# Side-chain swaps in an antibody against an ANTAR domain-containing protein

The target is an ANTAR domain-containing protein, and the sequence used here may represent just one domain of it. The site is a stretch of beta sheet, together with an adjoining helix and nearby loops. The binder is an antibody Fv, made of a heavy and a light variable domain.

Target sequence: MVAVTLTCSDPAPSQLTAEAVTDLIWVHSRHEDRVEHIRTRVDLNCYRIAAAIIADTPDAATMNLRHVCERALQQAPALRGWCLALT

Starting design: VH: QVQLQQSGPRLVRPSQTLSLTCAISGDSQSSLRIHWSWIRQSPSRGLEWLGRTYSGSRGGNDYAVSVKSRITVNPDTSRNQFTLQLNSVTPEDTALYYCARLIRYGRDDSSKKWYWGQGTLVTVSS VL: QSALTQPASVSGSPGQSITISCTGTSSDDVFGDFVSWYQQHPDKAPKVLLYEGSNRPSGVSSRFSGSKSGNTASLTISGLQAEDQADYHCSSYGFSGAFVFGGGTKLTVL

Modelled complex:
């Protein structure tokens, strides 16, 4: 499993539920991303997104997850004001 | 509702190919998020996932590293079944083999049932 | 060596609670979100008790519950009954996204 974090500055828009975030990441996943399973934890101004991804290395899996999340951030109105954390 | 019925030989000689079939009733292989897997169990190794076929428009297969050079898992949607082929078997491949429909991932909780075949004890011996 | 570590055996008396652990090799605290638990009676196929750490499929008793902390997931069986005597397995994903099982735990009801 690999994980990334989405964050937002204060004031945040409305926060989504863990299920809603998971669904948005699935909707923006493509077959070539090789995503097998997604789980999300929600805290104040924070979405921690974890996934099982078929890849040769953990770094490749993490890059794939980051790409899926970047696509979702660009396309989903509900993620307006959110960004990928660098770490 | 969904049943998995296994068939295939129970005795295989070393160096031959182990072939098993799993017939599916009550459902089809067309769901994008269903994994159809082969799993084996032995006293020395416990449960060991061997591989899966992933149904959907761009389906694919994933295999355990320990067997990936010798294994093939194939869907047969026309017969609503999937197969295992394990080449070049040795006595270490003696095990109880299961086919299974494992986890369906997503929001639909009513379809998150997991189904296992009845198991086939395969002995690899001269 | 399995990729997931379980105790080889555990025992308890009727009416008590017992806990079985499943530990991954990663230090990631999301590990438990991906763990499934299976019960296996002799000569039977495994049956799913829990998925995604703590979710129960329809028809599974609420005596079975799951918890997680760090890289460890736990199955708790409360109100232990003679019929609970079985093997218990956990599963998760390896680094390549491949599906993996724990070594299994034999539960003895005393």
């Amino acid at each position: 499993m690999v994980a990334v974090t989405l964050t937002c500055s204060d004031p945040a828009p409305s926060q989504l539920t863990a299920e809603a975030v998971t669904d948005l990441i699935w909707v923006h996943s493509r077959h070539e991303d090789r995503v097998e399973h997604i789980r999300t934890r929600v805290d104040l101004n924070c979405y921690r997104i974890a996934a099982a991804i078929i890849a040769d290395t953990p770094d490749a899996a993490t890059m794939n997850l980051r790409h899926v999340c970047e696509r979702a951030l660009q396309q989903a109105p509900a993620l307006r004001g959110w960004c990928l954390a660098l770490t | 509702q969904v049943q998995l019925q296994q068939s295939g030989p129970r005795l295989v000689r070393p160096s031959q190919t182990l072939s098993l079939t799993c017939a599916i009733s009550g459902d089809s292989q067309s769901s994008l998020r269903i994994h159809w897997s082969w799993i084996r169990q032995s006293p020395s190794r416990g449960l060991e996932w061997l591989g899966r076929t992933y149904s959907g428009s761009r389906g694919g297969n994933d295999y355990a590293v320990s067997v990936k050079s010798r294994i093939t898992v194939n869907p047969d949607t026309s017969r609503n079944q999937f197969t295992l082929q394990l080449n070049s078997v040795t006595p270490e491949d003696t095990a109880l083999y299961y086919c299974a429909r494992l986890i369906r991932y997503g929001r639909d909780d009513s379809s998150k049932k997991w189904y296992w075949g009845q198991g086939t004890l395969v002995t690899v011996s001269s | 060596q399995s990729a997931l570590t379980q105790p080889a055996s555990v025992s308890g008396s009727p009416g008590q609670s017992i806990t079985i652990s499943c530990t991954g090799t990663s230090s990631d605290d999301v590990f438990g979100d991906f763990v499934s638990w299976y019960q296996q009676h002799p000569d039977k196929a495994p049956k799913v008790l829990l998925y995604e750490g703590s979710n129960r499929p329809s028809g599974v008793s609420s005596r079975f519950s799951g918890s997680k902390s760090g890289n460890t997931a736990s199955l708790t069986i409360s109100g232990l009954q003679a019929e609970d005597q079985a093997d218990y397995h956990c599963s998760s994903y390896g680094f390549s996204g491949a599906f993996v099982f724990g070594g299994g735990t034999k539960l003895t009801v005393l």

All structures and binding outcomes here are computed predictions, and none has been measured in an assay. Numbering runs sequentially along each chain and follows no antibody scheme. Binder residues are labelled heavy or light.

The target's strands present Glu36, His37, Arg39, Arg41 and Arg48, along with the small Ala50 and Ala52. Its helix presents Asp23, Trp26, Val27 and His31. Each trial alters the working design, meaning the best variant so far, and is judged against it.

## Trial 1: heavy Ile34 to Val and light Gly97 to Tyr

Heavy Ile34, in CDR-H1, has no steady contact with the target, while light Gly97, in CDR-L3, grazes target Ile53 and Ile54. With Val and Tyr in their respective places, affinity for the target is predicted to increase.

Neither new residue holds a steady contact. Elsewhere, heavy Arg107 comes to rest on target Val27 and gives up its salt bridge to target Asp23. Heavy His35 loses a hydrogen bond to target Glu36, and heavy Asp62 leaves target Ile54. These contacts do not explain the gain, and neither swap can be credited alone. Both enter the working design.

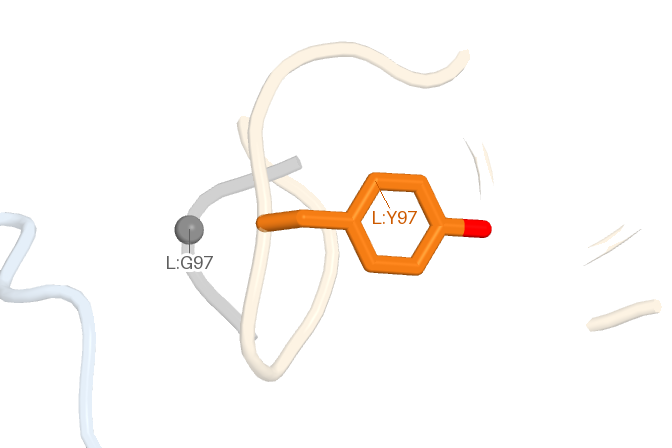
Light Gly97 to Tyr, with the old binder laid onto the new pose, the old residue gray and the new one orange; target residues, blue in close-ups, are too distant to appear here. Dashes in these pictures mark polar contacts in a single prediction; the description keeps to bonds found in a majority of the models.

## Trial 2: heavy Arg107 to Ile and light Phe34 to Ile

Heavy Arg107, in CDR-H3, lies against Trp26 and Val27 of the target helix. Light Phe34, in CDR-L1, covers target Met1, His37, Arg39, Ala50 and Ala51. In our computational screen, changing both to Ile is predicted to weaken binding greatly.

The variant cannot be placed on the target with confidence, so there are no new contacts to read. A branched side chain may cover the sheet less well than a flat ring, but the loss of the arginine could also matter. The pair is set aside.

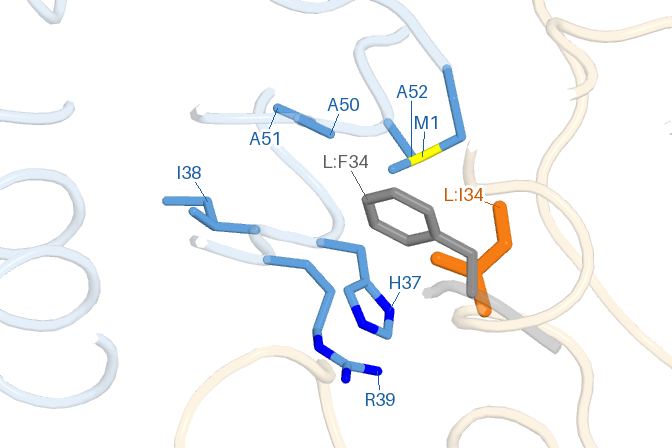
Light Phe34 to Ile, with target Met1, His37, Ile38, Arg39 and Ala50 to Ala52.

## Trial 3: heavy Tyr105 to Val and light Tyr93 to Arg

Heavy Tyr105, in CDR-H3, leans on target His37. Light Tyr93, in CDR-L3, hydrogen bonds to that histidine and packs against it and target Met1, Glu36 and Ala52. Our model suggests that swapping them for Val and Arg, respectively, severely hinders recognition of the target.

The pose shifts, and heavy Val105 finds no lasting contact. Light Arg93 still touches target Met1 and Ala52 and forms a salt bridge with target Glu36, but neither new residue engages the histidine. The added charge pair apparently cannot make up for what is lost. The working design keeps both tyrosines.

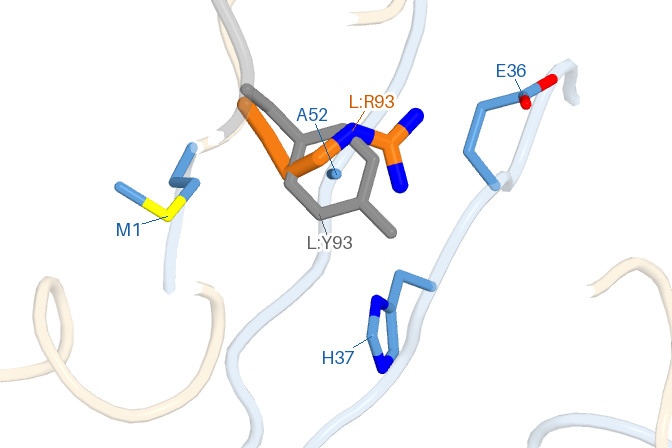
Light Tyr93 to Arg, with target Met1, Glu36, His37 and Ala52.

## Trial 4: light Tyr93 to Phe

Swapping light Tyr93 for Phe preserves the ring that sits among target Met1, Glu36, His37 and Ala52, and removes only the hydroxyl. Here the swap sharply lowers predicted binding.

No reliable pose emerges. Because the chemical change is so small, a reasonable inference is that the hydroxyl's hydrogen bond to target His37 helps fix the antibody in place. Light Tyr93 stays.

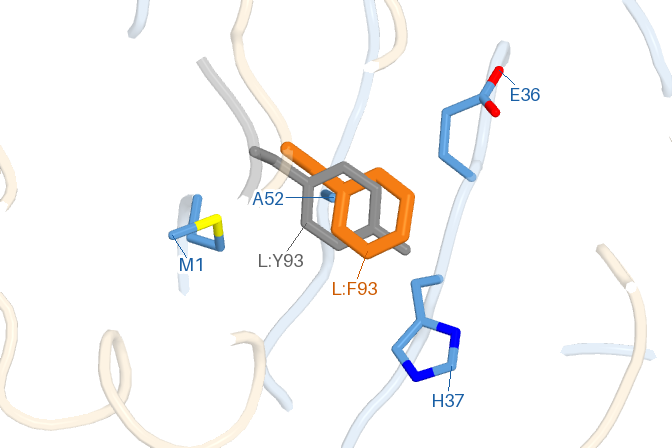
Light Tyr93 to Phe, beside target Met1, Glu36, His37 and Ala52.

## Trial 5: heavy Tyr105 to Val

Heavy Tyr105, which rests on target His37, now becomes Val with no accompanying change. This swap, when placed in the working design, shifts predicted binding unfavorably.

The valine only brushes target Trp26 and Glu36, probably because it is too short to replace the ring's packing, and it is not kept. The loss is smaller than in trial 3, which suggests that light Arg93 adds a penalty of its own there.

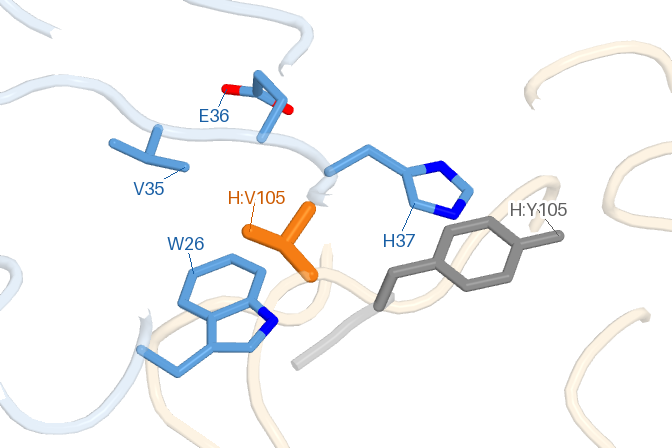
Heavy Tyr105 to Val, with target Trp26, Val35, Glu36 and His37.

## Trial 6: light Asp28 to Leu

Light Asp28, in CDR-L1, makes only glancing contact with target Met1. In the event of a swap to Leu, affinity for the target is expected to decrease.

The leucine does pack against target Met1 and Val2, and heavy Arg107 regains its salt bridge to target Asp23. However, packing is lost between light Tyr93 and target Met1, heavy Arg58 and target His31, and heavy Arg107 and target Val27. These losses may outweigh the local gain, and an acidic residue may better suit a loop facing the target's arginines. Light Asp28 remains.

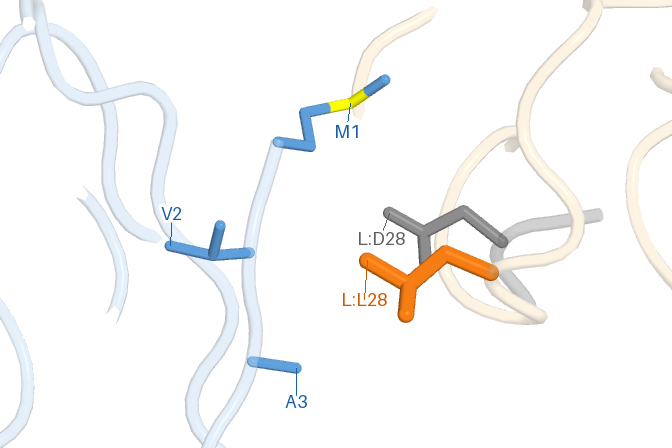
Light Asp28 to Leu, with target Met1, Val2 and Ala3.

## Trial 7: light Asp29 to Glu

Light Asp29, next along CDR-L1, makes a backbone hydrogen bond with target Arg41 and a salt bridge with target Arg48. In our computational screen, lengthening it to Glu is predicted to weaken binding.

The glutamate carries the same charge but keeps no steady contact. Its extra methylene probably puts the carboxylate out of register, so geometry seems to matter here as well as charge. The working design is unchanged.

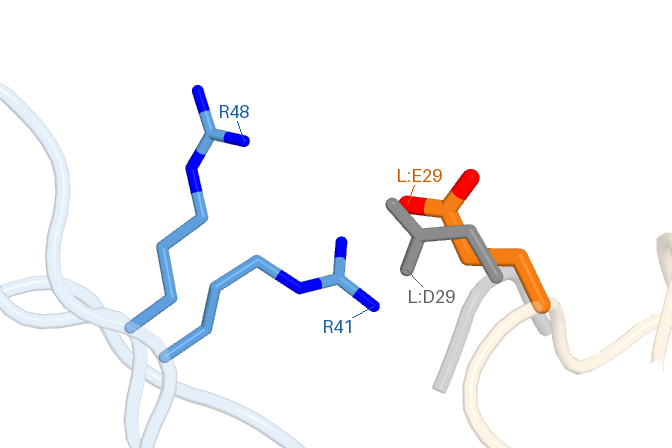
Light Asp29 to Glu, with target Arg41 and Arg48.

## Trial 8: light Val30 to Trp

Light Val30, also in CDR-L1, touches only target Ala50. Our model suggests that replacing it with Trp enhances recognition of the target.

The indole spreads across target Ala3, Arg39, Arg41, Arg48 and Ala50. Alanines leave room above a sheet, and arginines offer long stems and flat charged ends that pack well against aromatic rings, which likely explains the gain. Light Asp33 also gains a salt bridge to target Arg39, although light Asp29 loses its bridge to target Arg48 and light Phe95 leaves target Thr57 and Pro58. Light Trp30 joins the working design.

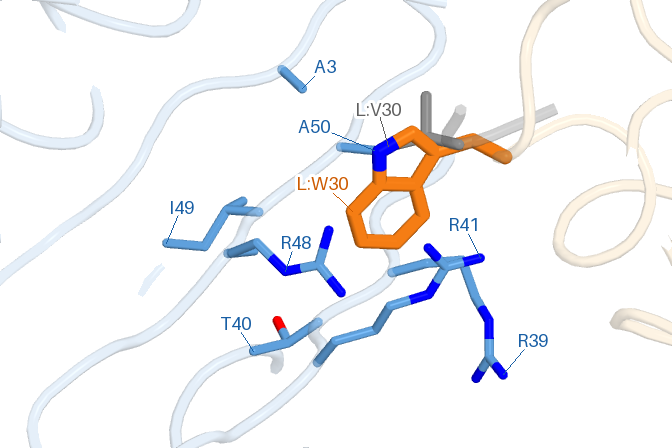
Light Val30 to Trp, with target residues including Ala3, Arg39, Arg41, Arg48 and Ala50.

## Trial 9: light Trp30 to Gln

Light Trp30, lying over that patch of alanines and arginines, is swapped for the flexible, polar Gln. Here the change lowers computed binding by a large margin.

The glutamine reaches only target Ala50. Light Asp29 recovers its salt bridge to target Arg48 and light Phe95 returns to target Pro58, while light Asp33 loses its bridge to target Arg39. Since both Val and Gln fall short of Trp, the patch appears to reward a broad aromatic face. The tryptophan stays.

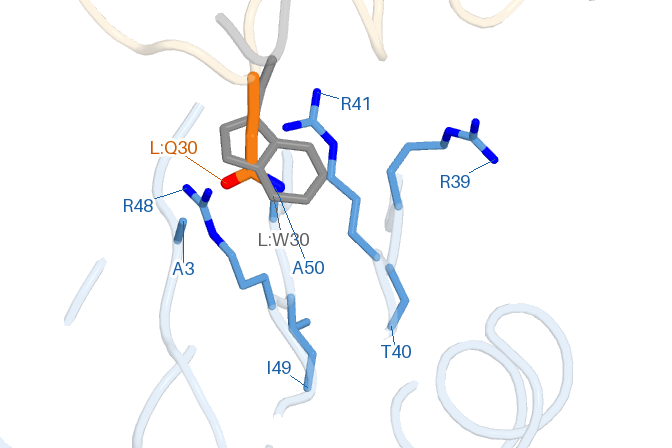
Light Trp30 to Gln, with target residues including Ala3, Arg39, Arg41, Arg48 and Ala50.

## Trial 10: heavy Arg107 to His and light Tyr93 to Leu

Heavy Arg107 rests on target Trp26 and Val27, while light Tyr93 hydrogen bonds to target His37 and packs against it and target Ala52. His and Leu, when placed at these respective positions, shift predicted binding very unfavorably.

The model settles on no trustworthy arrangement of the complex. Leucine lacks the hydroxyl implicated in trial 4, which could be enough to account for the result, though a cost from heavy His107 cannot be excluded. Neither swap is kept.

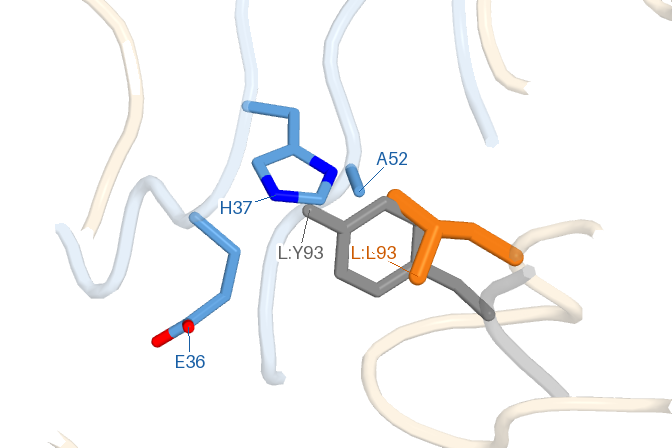
Light Tyr93 to Leu, with target Glu36, His37 and Ala52.

## Trial 11: heavy Arg107 to Lys

Heavy Arg107, still against target Trp26 and Val27, becomes Lys, which is also positively charged. With this swap, affinity for the target is expected to stay about the same.

The lysine trades that packing for a salt bridge to target Asp23, and light Phe95 picks up target Pro58. One way of engaging the helix seems roughly as good as the other. With no clear gain, the working design retains Arg.

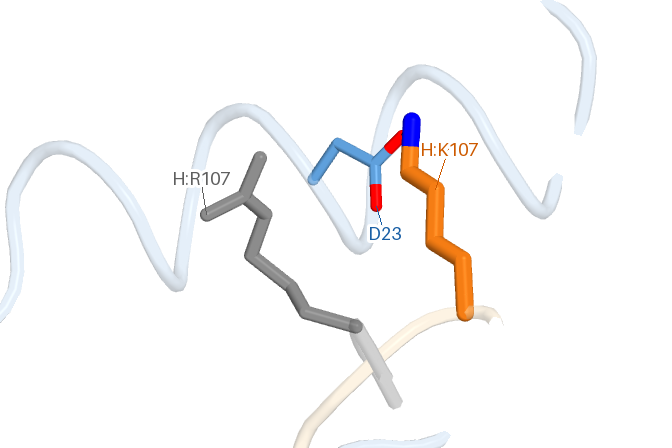
Heavy Arg107 to Lys, with target Asp23 and the old binder laid onto the new pose.

## Trial 12: light Tyr97 to Gly

Light Tyr97, introduced in trial 1, now lies against target Ile54. In our computational screen, returning it to Gly is predicted to strengthen binding.

The glycine only skims target Glu36, Ala52, Ile53 and Ile54, but the heavy chain gains packing: heavy His35 meets target Glu36, heavy Asp62 meets target Ile54, and heavy Tyr105 meets target Val27. Heavy Arg52 also no longer sits close to the like charge of target Arg34. Removing the bulky ring may let the antibody seat more snugly. Light Gly97 is carried forward, alongside heavy Val34 and light Trp30.

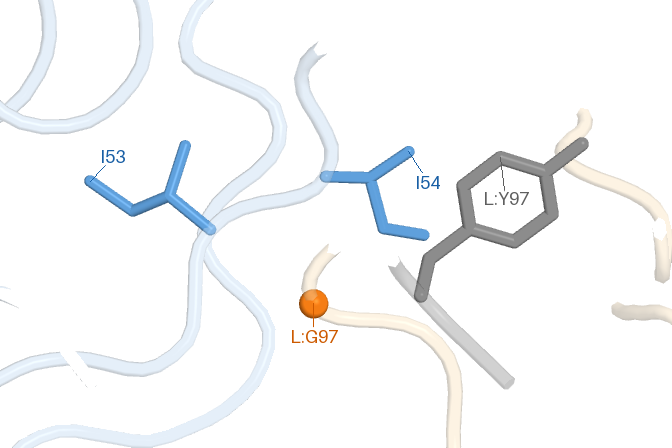
Light Tyr97 to Gly, with target Ile53 and Ile54.

## Trial 13: light Phe31 to Tyr and light Tyr93 to Leu

Light Phe31, in CDR-L1, packs against target Met1. Light Tyr93 contacts target Glu36, His37 and Ala52, with its hydrogen bond to the histidine. Our model suggests that swapping them for Tyr and Leu, respectively, strongly hinders recognition of the target.

Light Tyr31 scarcely reaches the methionine, and light Leu93 touches target His37 and Ala52 without the hydrogen bond. Target Glu36 gains a hydrogen bond from heavy Tyr54 but loses its salt bridge with heavy Arg52 and its packing with heavy His35. The missing bond to the histidine is again a plausible cause, although either swap may contribute. Both are dropped.

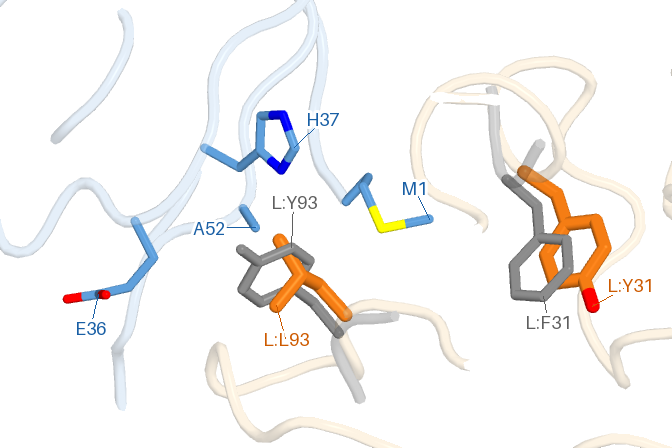
Light Tyr93 to Leu and light Phe31 to Tyr, with target Met1, Glu36, His37 and Ala52.

## Trial 14: heavy Arg104 to Met and light Asp33 to Asn

Heavy Arg104, in CDR-H3, lies on target Trp26. Light Asp33, in CDR-L1, forms a salt bridge with target Arg41 and meets target Arg39 through packing and a backbone hydrogen bond. Here the neutral replacements, Met and Asn, lower modelled binding.

Heavy Met104 rests on target His37 instead, and heavy Tyr105 leaves target Val27. Light Asn33 preserves the contacts with target Arg39 but offers target Arg41 only a hydrogen bond. Weaker charge pairing, a looser hold on the helix, or both could be responsible. Neither swap is adopted.

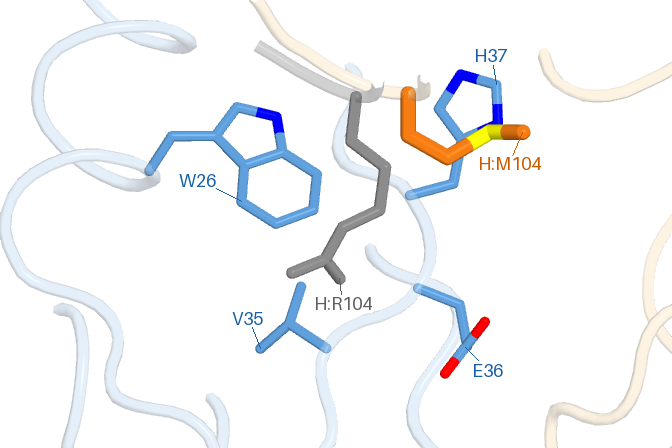
Heavy Arg104 to Met, with target Trp26, Val35, Glu36 and His37.

## Trial 15: light Glu52 to Tyr

Light Glu52, in CDR-L2, packs against target His37 and Arg39, making a hydrogen bond to the first and a salt bridge to the second. Tyr, when placed at this position, shifts predicted binding very unfavorably.

The ring touches both residues but makes neither polar interaction, and heavy Tyr105 loses target Val27. The carboxylate's bonds therefore seem to matter more than simply filling the space. Light Glu52 stays.

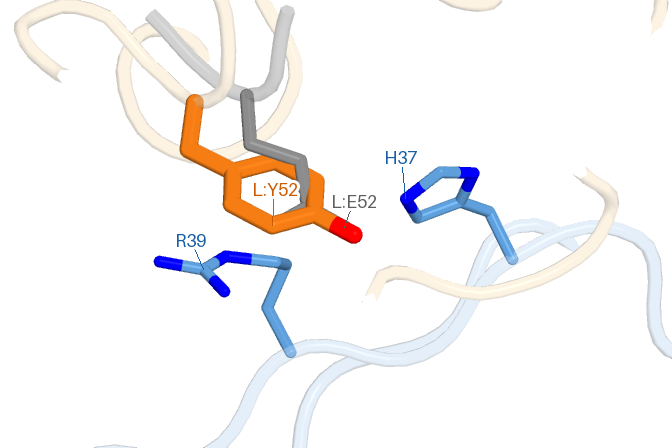
Light Glu52 to Tyr, with target His37 and Arg39.

## Trial 16: light Tyr93 to Ala

Light Tyr93 sits among target Glu36, His37 and Ala52 and hydrogen bonds to the histidine. If it is cut back to Ala, affinity for the target is expected to fall steeply.

The alanine makes only faint contact with target Met1, His37 and Ala52. Heavy His35 also parts from target Glu36, and heavy Tyr105 from target Val27. Losing both ring and hydroxyl probably loosens the interface beyond this one position. The swap is rejected.

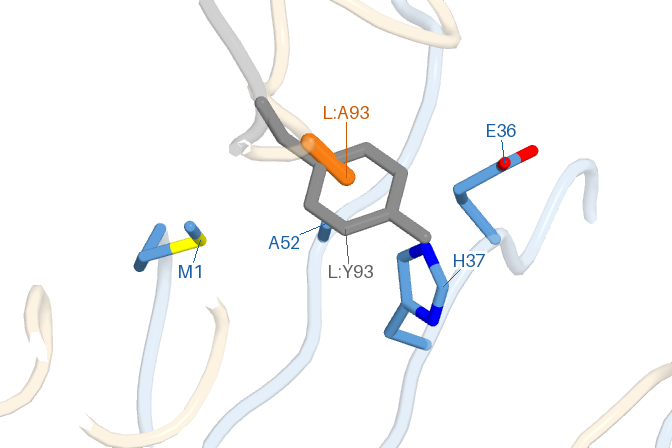
Light Tyr93 to Ala, with target Met1, Glu36, His37 and Ala52.

## The resulting design: heavy Ile34 to Val and light Val30 to Trp

The best design overall comes from trial 12. It is predicted to bind far better than the start, and its interface is modelled with confidence. Light Trp30 is supported by single swaps, whereas heavy Val34 is never tested alone and makes no steady target contact.

Final design: VH: QVQLQQSGPRLVRPSQTLSLTCAISGDSQSSLRVHWSWIRQSPSRGLEWLGRTYSGSRGGNDYAVSVKSRITVNPDTSRNQFTLQLNSVTPEDTALYYCARLIRYGRDDSSKKWYWGQGTLVTVSS VL: QSALTQPASVSGSPGQSITISCTGTSSDDWFGDFVSWYQQHPDKAPKVLLYEGSNRPSGVSSRFSGSKSGNTASLTISGLQAEDQADYHCSSYGFSGAFVFGGGTKLTVL

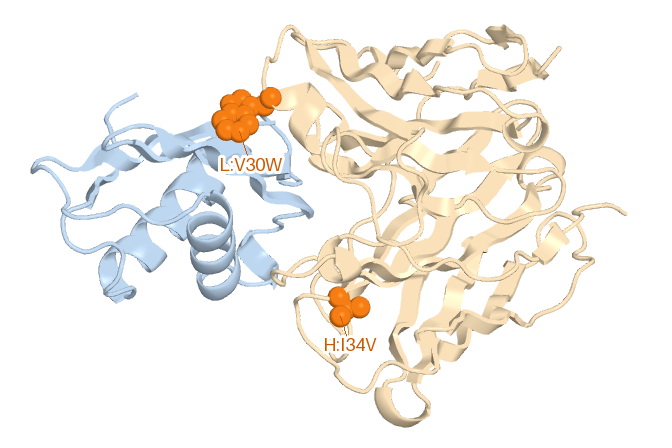
The whole final complex, with the target pale blue, the binder pale orange, and the side chains that differ from the start, heavy Val34 and light Trp30, as orange spheres.

## What this target wants from a binder

The predictions favor a light chain that makes precise polar bonds to target His37, through Tyr at light 93 and Glu at light 52. Over the neighbouring alanines and arginines they favor a broad aromatic, Trp at light 30, with short acidic Asp side chains at light 28 and 29. Light Phe31, Asp33 and Phe34 also line the interface, although they are changed only in pairs and their individual worth is uncertain. At light 97, Gly is preferred to Tyr.

Against the target helix, the predictions favor Tyr over Val at heavy 105 and accept either Arg or Lys at heavy 107. Heavy Arg104 lies on target Trp26, while heavy Arg52 and Asp62, both untested, pair with target Glu36 and Arg34.

The changes to avoid, by these predictions, are removing a hydrogen bond to target His37, shrinking the aromatics at light 30 or heavy 105, and replacing the light chain's acidic contacts. Even swaps that look conservative, such as light Tyr93 to Phe or light Asp29 to Glu, are predicted to cost binding.